The target is a cupin domain-containing protein from Pseudomonadota.

Target sequence: MPIHTLHFAPAACAPNHPRWPVILYLGAIPADEDAARAFETRFAAHGWQGGWRGEVYPYVHYHAHAHEVLGVARGRARLRLGAEAGRTVEVGPGDGILLPAGTAHQCLSATADFEVVAAYPPGQSPDLQTAPATEAQRRAIADLPAPPTDPLLGTGGAVAAHWAGHPPVSAGSGKLATLSRERLS

Starting nanobody, numbered sequentially along the chain: QVQLQESGGGLVQAGDSLRLSCAASGRTDSIKSVGWFRQAPGKEREFVAGINFIDGYAHYADFVKGRFTISRDNVKNTVYLQMNSLKPEDTAVYYCAASERHLVEFRPEDLDYWGQGTQVTVSS

Structure prediction before any mutation:
Amino acid sequence: MPIHTLHFAPAACAPNHPRWPVILYLGAIPADEDAARAFETRFAAHGWQGGWRGEVYPYVHYHAHAHEVLGVARGRARLRLGAEAGRTVEVGPGDGILLPAGTAHQCLSATADFEVVAAYPPGQSPDLQTAPATEAQRRAIADLPAPPTDPLLGTGGAVAAHWAGHPPVSAGSGKLATLSRERLS
Amino acid sequence: QVQLQESGGGLVQAGDSLRLSCAASGRTDSIKSVGWFRQAPGKEREFVAGINFIDGYAHYADFVKGRFTISRDNVKNTVYLQMNSLKPEDTAVYYCAASERHLVEFRPEDLDYWGQGTQVTVSS
Repeated sequence: MPIHTLHFAPAACAPNHPRWPVILYLGAIPADEDAARAFETRFAAHGWQGGWRGEVYPYVHYHAHAHEVLGVARGRARLRLGAEAGRTVEVGPGDGILLPAGTAHQCLSATADFEVVAAYPPGQSPDLQTAPATEAQRRAIADLPAPPTDPLLGTGGAVAAHWAGHPPVSAGSGKLATLSRERLS
Repeated sequence: QVQLQESGGGLVQAGDSLRLSCAASGRTDSIKSVGWFRQAPGKEREFVAGINFIDGYAHYADFVKGRFTISRDNVKNTVYLQMNSLKPEDTAVYYCAASERHLVEFRPEDLDYWGQGTQVTVSS
């Protein structure tokens, strides 16, 4: 299963994540399976919660208080990830898309049958944001911890490999998050 | 199985307010979206307002913007339609409908469950 990472700089209309990439899992669910049920089962087995099936909004939006995984159950779509600082990706059945908090996303076009399965780490629910992030929202994005498990791969996996250096649960010391991000260069 | 029951309809005067309720029972944990639709005699059923449960995002038809508000009681499995500044043109049977999917648009064919409707009559 090919895994790709996409890092996005901040955009004018959305913050994107300051450290962590979007992770693409190409063909995570084999074509001969019920992909919707397979994604739901796998996300739940790895502790990801609050799931739903449905569509992706056609306008730029992000979540300041939740990481989000999308599994493509049916159809195909062109998704813009990262707004003007990002990329357009084409996705199809069995593909997984892991969006760290703050990542802009929108559906540019899709087949009529396009459907995703979504889920979130424990205790996270997606706030819908469509305006430039406030300073408080940028801090919330930077401070939201990485999940303990990869939604598709479980313990270790691509989250452990690419979202390494989990931020502290509390940033009560103030300036530490800024130094940590700058050390990644 | 999900069952939906509307309540709160009635006869009111133009300019009055009404609050419709849609109570869900059965396998309510499967519901991700609820919409209100209306049908006047001789007209087709039309979308009024809808809400997605995961993000709380509300959708409104152009004709009701600013007058109606959809909301959800997370605890009671109930969705409300607050209708203010009612007009005679708002006279219709109002239907609650639910989907097991997170919806971008509230098209009637995308709704899995329908209530029996509640009559709203607005007199001059």

All structures and outcomes here come from computer prediction, not measurement, and real binding may differ.

## Round 1: D55G

Q: The binder's Asp55, in CDR2, hydrogen-bonds to and rests against the target's Tyr57. What does D55G do?

A: It scores far below the starting design, our first reference, and yields no reliable pose. Glycine removes the carboxylate and makes the loop more flexible, either of which could undo this contact.

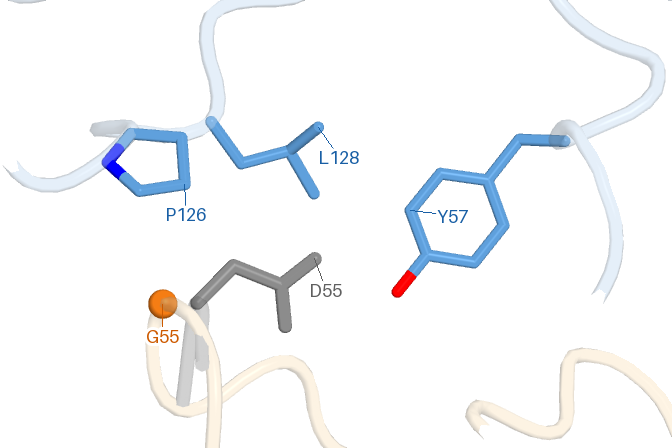
D55G overlaid on the reference pose near target Tyr57, Pro126 and Leu128, with the old side chain gray, the new residue orange and target residues blue. The close-ups each come from a single predicted structure, whose polar contacts are dashed; the text counts only contacts that most of the models share.

## Round 2: V104W

Q: In CDR3, the binder's Val104 lies against target Glu55, Tyr57 and Pro58. How does V104W fare?

A: The calculation strongly disfavors it and finds no dependable placement. Tryptophan's double ring is probably too bulky to fit so close to this target loop.

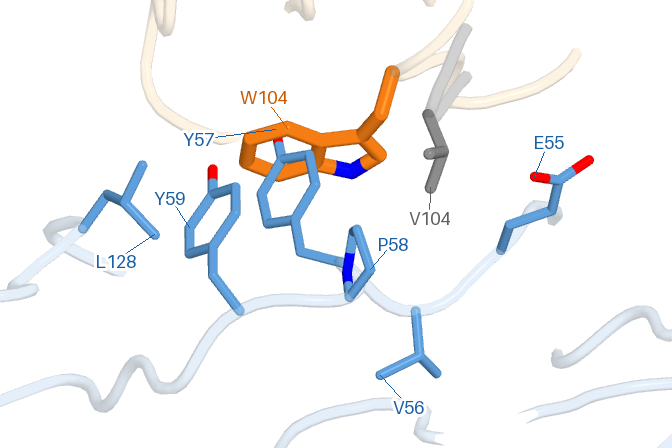
V104W overlaid on the reference pose beside target Glu55, Tyr57 and Pro58.

## Round 3: Y57F/V104T

Q: The binder's own Tyr57, in CDR2, contacts target Tyr57, Tyr59 and Leu128, while its Val104 meets Glu55, Tyr57 and Pro58. What follows from Y57F/V104T?

A: The pair is predicted to be severely deleterious, leaving the pose uncertain. One replacement removes a hydroxyl and the other adds one at a formerly nonpolar position. Either could be responsible.

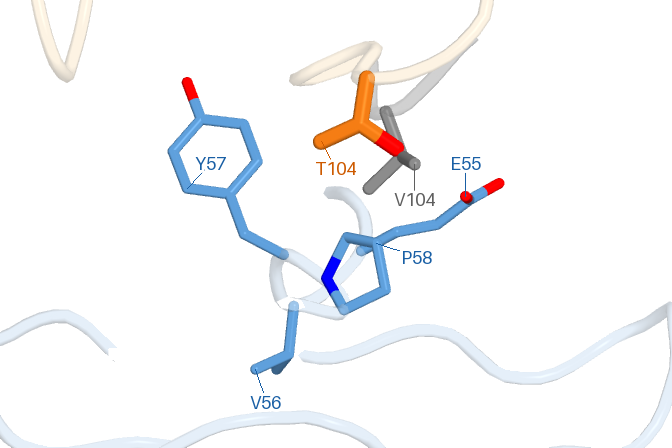
V104T overlaid on the reference pose near target Glu55, Tyr57 and Pro58.

## Round 4: N52M

Q: The binder's Asn52, in CDR2, forms a hydrogen bond with target Tyr57. What is the effect of N52M?

A: By the score it is much inferior, and the model cannot place it with confidence. Methionine is longer and lacks the amide, so this spot likely needs a compact polar group.

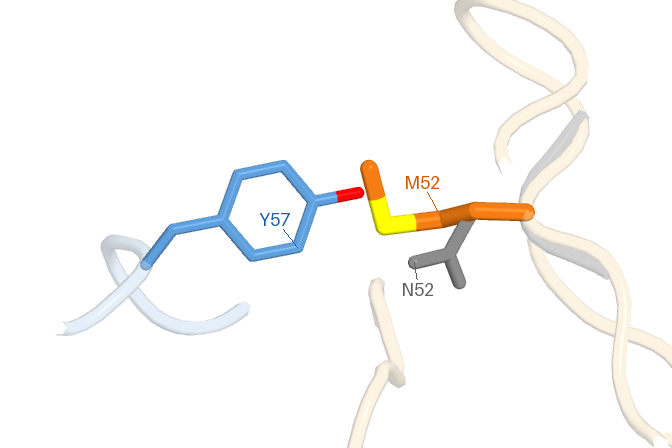
N52M overlaid on the reference pose next to target Tyr57.

## Round 5: N52M/V104M

Q: Binder Asn52 hydrogen-bonds to target Tyr57, and binder Val104 touches Glu55, Tyr57 and Pro58. How does N52M/V104M compare?

A: It scores far below the reference, again without a trustworthy pose. N52M did as much alone, so we learn only that Met104 does not rescue it.

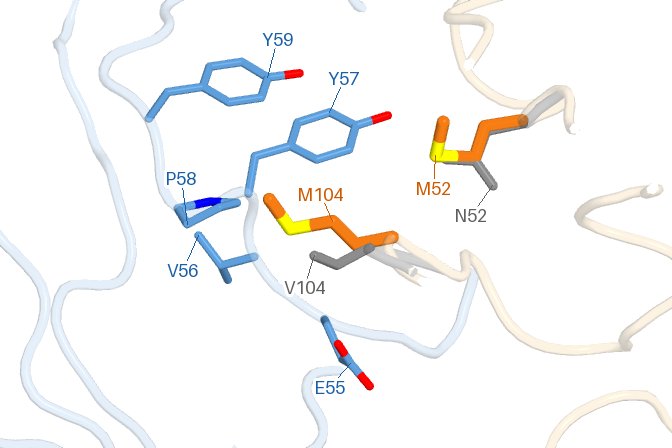
N52M/V104M overlaid on the reference pose near target Glu55, Tyr57, Pro58 and Tyr59.

## Round 6: Y57I

Q: The ring of binder Tyr57 sits against target Tyr57, Tyr59 and Leu128. What happens with Y57I?

A: The replacement is heavily disfavored, and no convincing complex emerges. Isoleucine branches right beside the backbone, which may suit this part of CDR2 poorly. The starting design remains the reference.

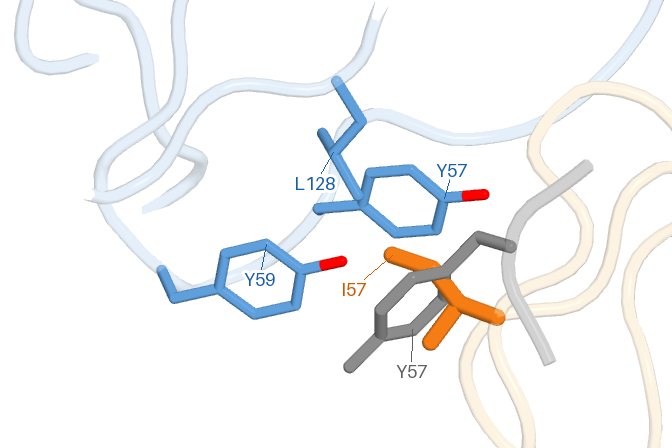
Y57I with target Tyr57, Tyr59 and Leu128.

## Round 7: D110S

Q: The binder's Asp110, in CDR3, has no lasting contact with the target. Does D110S matter?

A: It is predicted to be beneficial, and this design becomes the reference. Ser110 makes no consistent contact either, so contacts do not explain the gain. Removing a negative charge might help CDR3 approach an acidic part of the target.

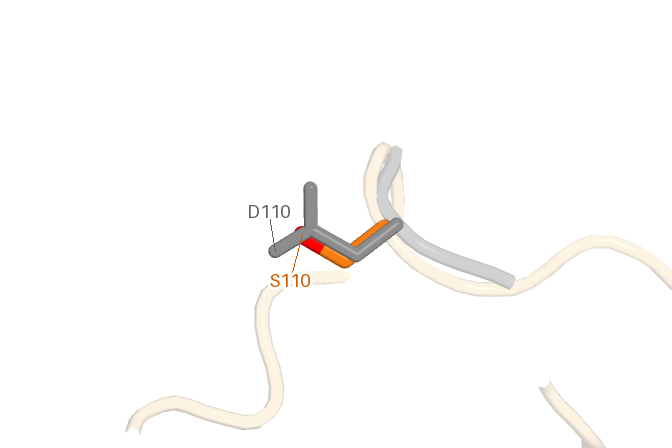
D110S, with no target residue close enough to draw.

## Round 8: I54V/Y57G

Q: In the reference's CDR2, Ile54 contacts target Trp52 and Pro126, and Tyr57 contacts target Tyr57, Tyr59 and Leu128. What comes of I54V/Y57G?

A: The pair scores above the reference, and both replacements are carried forward. Val54 nestles against Trp52, Tyr120 and Pro126. Gly57 only grazes the target, but the binder's His59 now lies against target Tyr57 and Tyr59. Removing the ring plausibly makes room for the histidine, although this round cannot separate the two replacements.

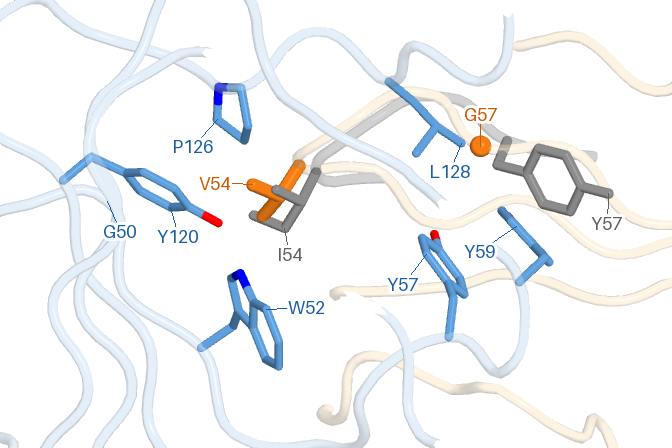
I54V/Y57G among target Trp52, Tyr57, Tyr59, Tyr120, Pro126 and Leu128.

## Round 9: E105G

Q: The binder's Glu105, in CDR3, just brushes target Glu55. What does E105G change?

A: It is predicted to be neutral and is not kept. Gly105 has the same faint contact, suggesting that the two acidic side chains were not repelling each other much.

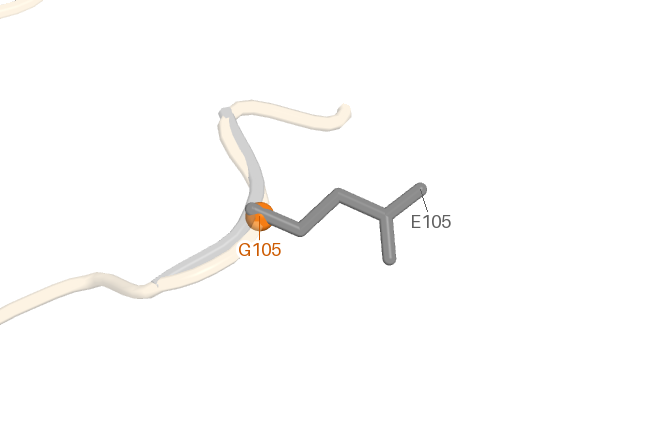
E105G, with no target residue near enough to show.

## Round 10: V104A

Q: Binder Val104 now rests on target Glu55, Val56, Tyr57 and Pro58. How does V104A perform?

A: The calculation favors it, so it joins the reference. Ala104 gives up Val56 and Pro58 but still touches Glu55 and Tyr57, and binder residues 104 and 105 both gain backbone hydrogen bonds to Glu55. A smaller side chain probably lets the main chain draw closer, which also fits the result with tryptophan.

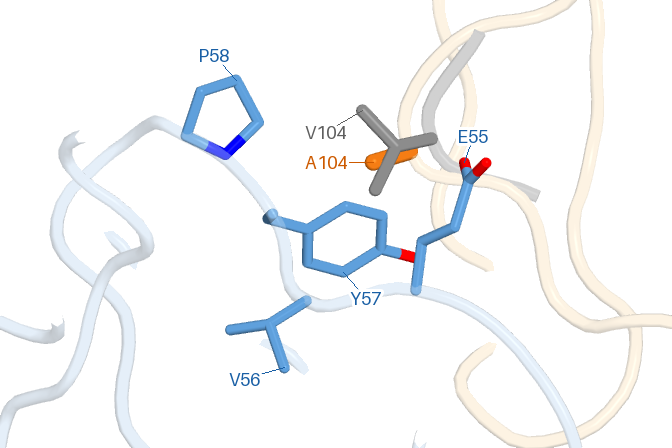
V104A beside target Glu55, Val56, Tyr57 and Pro58.

## Round 11: R101V/R107N

Q: In the binder's CDR3, Arg101 lies over target Gly54 and forms salt bridges with Glu55 and Glu115, while Arg107 hardly reaches Glu55. What is the result of R101V/R107N?

A: This design is far inferior by the score and has no credible pose. Two positive charges disappear near target glutamates. Arg101 is the likelier cause given its contacts, but the pair cannot establish that.

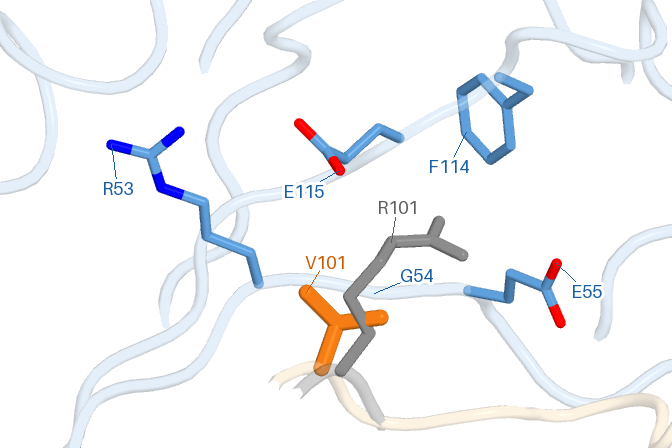
R101V overlaid on the reference pose near target Gly54, Glu55 and Glu115.

## Round 12: V54I

Q: Binder Val54 sits against target Trp52, Tyr120 and Pro126. What happens when V54I restores the original residue?

A: It scores level with the reference, so valine stays. Ile54 touches the same three residues, and this hydrophobic patch seems to accept either side chain. That points to Y57G as the likelier source of the gain in round 8.

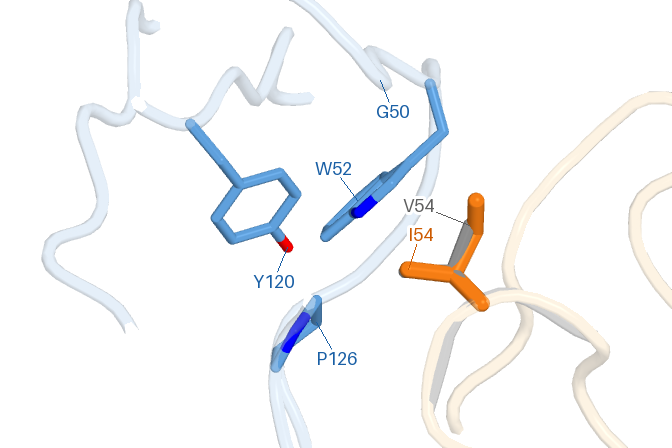
V54I against target Trp52, Tyr120 and Pro126.

## Round 13: R101L

Q: Binder Arg101 covers target Gly54 and pairs with Glu55 and Glu115. How does R101L fare?

A: A large deleterious effect is predicted, with no well-defined pose. Leucine offers hydrocarbon bulk but neither arginine's reach nor its charge. Together with round 11, this suggests that the acidic site needs a positive partner.

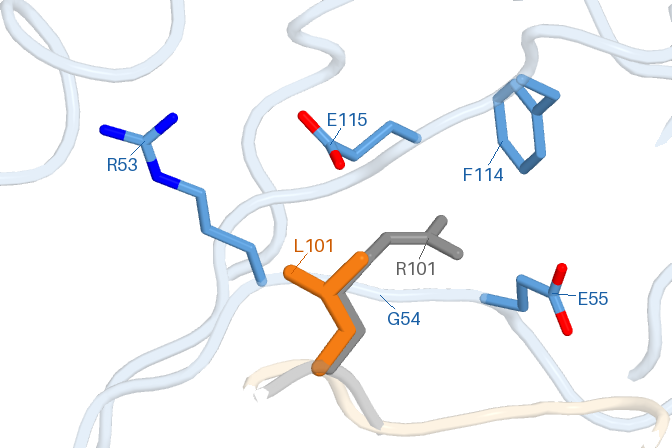
R101L overlaid on the reference pose near target Gly54, Glu55 and Glu115.

## Round 14: L103Y

Q: The binder's Leu103, in CDR3, makes only glancing contact with target Glu55 and Tyr57. What does L103Y do?

A: The calculation is indifferent, and the reference stands. Tyr103 is equally peripheral, probably pointing away from the interface. Binder Arg101 loses its Gly54 contact and its salt bridge to Glu55 but keeps the one to Glu115, which may be enough.

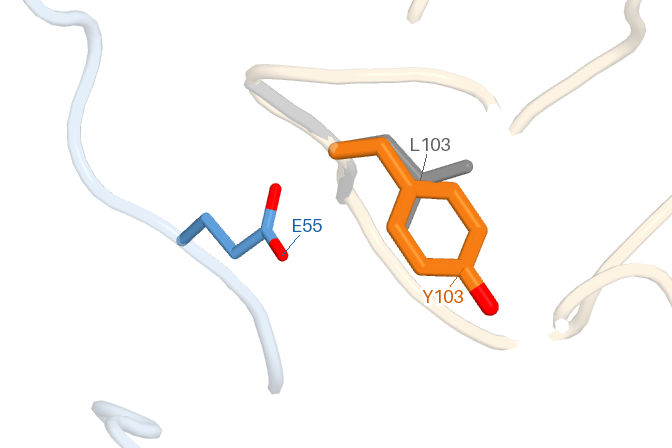
L103Y near target Glu55.

## Round 15: K32R/L103M

Q: The binder's Lys32, in CDR1, leans on target Trp52, and its Leu103 skims Glu55 and Tyr57. What follows from K32R/L103M?

A: The pair is predicted to be neutral and is not adopted. Arg32 keeps the Trp52 contact and adds a hydrogen bond to the backbone of target Gly51, while Met103 stays marginal. Binder Arg101 again loses its bridge to Glu55. These changes may cancel, or each may matter little.

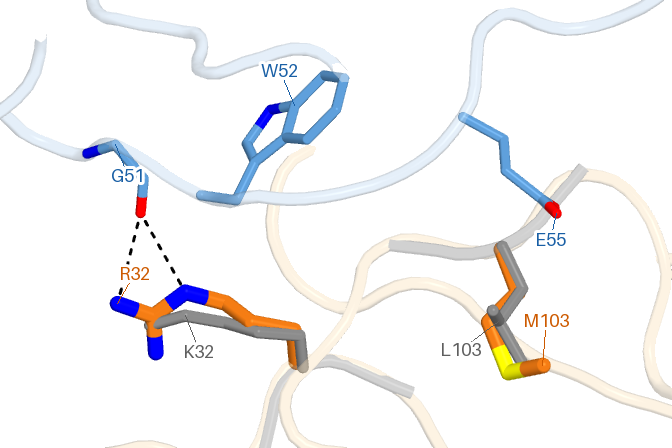
K32R/L103M with target Gly51, Trp52 and Glu55.

## Round 16: V54S/G57N

Q: Binder Val54 contacts target Trp52, Tyr120 and Pro126, while binder Gly57 scarcely meets Tyr57 and Leu128. How does V54S/G57N compare?

A: It scores below the reference and is dropped. Asn57 hydrogen-bonds to target Tyr57 and Tyr59 and lies against Tyr57 and Leu128. However, Ser54 retains only Trp52, and binder His59 loses both its packing and its hydrogen bond with target Tyr59. These losses apparently outweigh the new bonds, though neither replacement can be singled out.

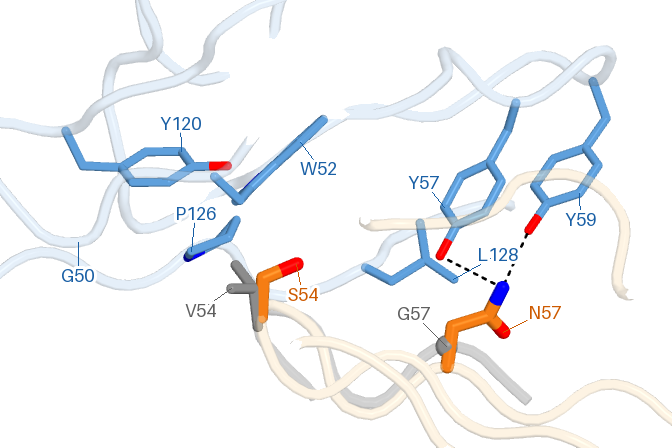
V54S/G57N among target Trp52, Tyr57, Tyr59, Tyr120, Pro126 and Leu128.

## Round 17: K32V

Q: Binder Lys32 rests on target Trp52. What is the effect of K32V?

A: It scores about the same as the reference and is not retained. Val32 has no persistent target contact, so the lysine's contact with Trp52 appears dispensable.

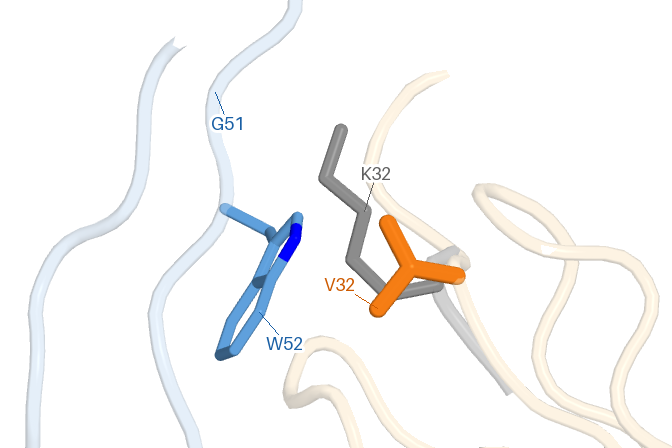
K32V near target Gly51 and Trp52.

## What the predictions favor

The best design is the reference from round 10, carrying I54V/Y57G/V104A/D110S. It scores far above the start, and its interface is predicted with confidence.

Final sequence: QVQLQESGGGLVQAGDSLRLSCAASGRTDSIKSVGWFRQAPGKEREFVAGINFVDGGAHYADFVKGRFTISRDNVKNTVYLQMNSLKPEDTAVYYCAASERHLAEFRPESLDYWGQGTQVTVSS

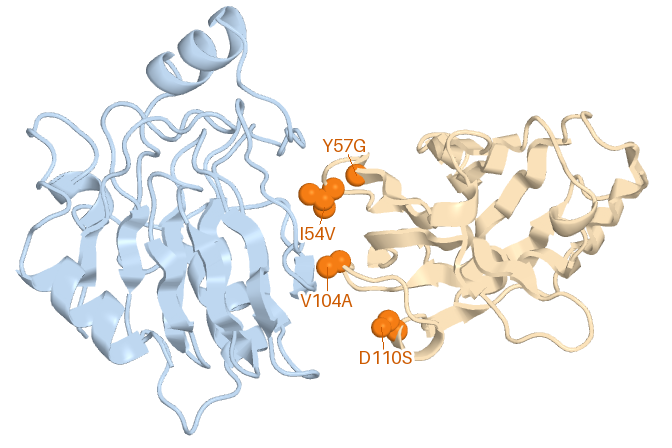
The final complex, with the target pale blue, the binder pale orange and the side chains that differ from the start as orange spheres.

Around target Tyr57, the predictions favor short polar partners: binder Asn52 and Asp55 both hydrogen-bond to it. So does binder His102, which also contacts target Trp52 and pairs its backbone with Arg53 and Glu55, although it was never varied. The target's Glu55 and Glu115 call for a long, positive side chain, supplied by binder Arg101. The patch of target Trp52, Tyr120 and Pro126 suits valine or isoleucine at binder position 54.

Elsewhere, small residues are favored. Binder Gly57 appears to leave room for His59 against the target's tyrosines, and Ala104 to let the CDR3 backbone bond with Glu55. Ser110 is preferred to aspartate for unclear reasons, while binder positions 32, 103 and 105 tolerate the replacements tried.

The predictions argue against a hydrophobic residue in place of binder Arg101, the loss of the polar groups at 52 or 55, isoleucine at 57 and a bulky ring at 104.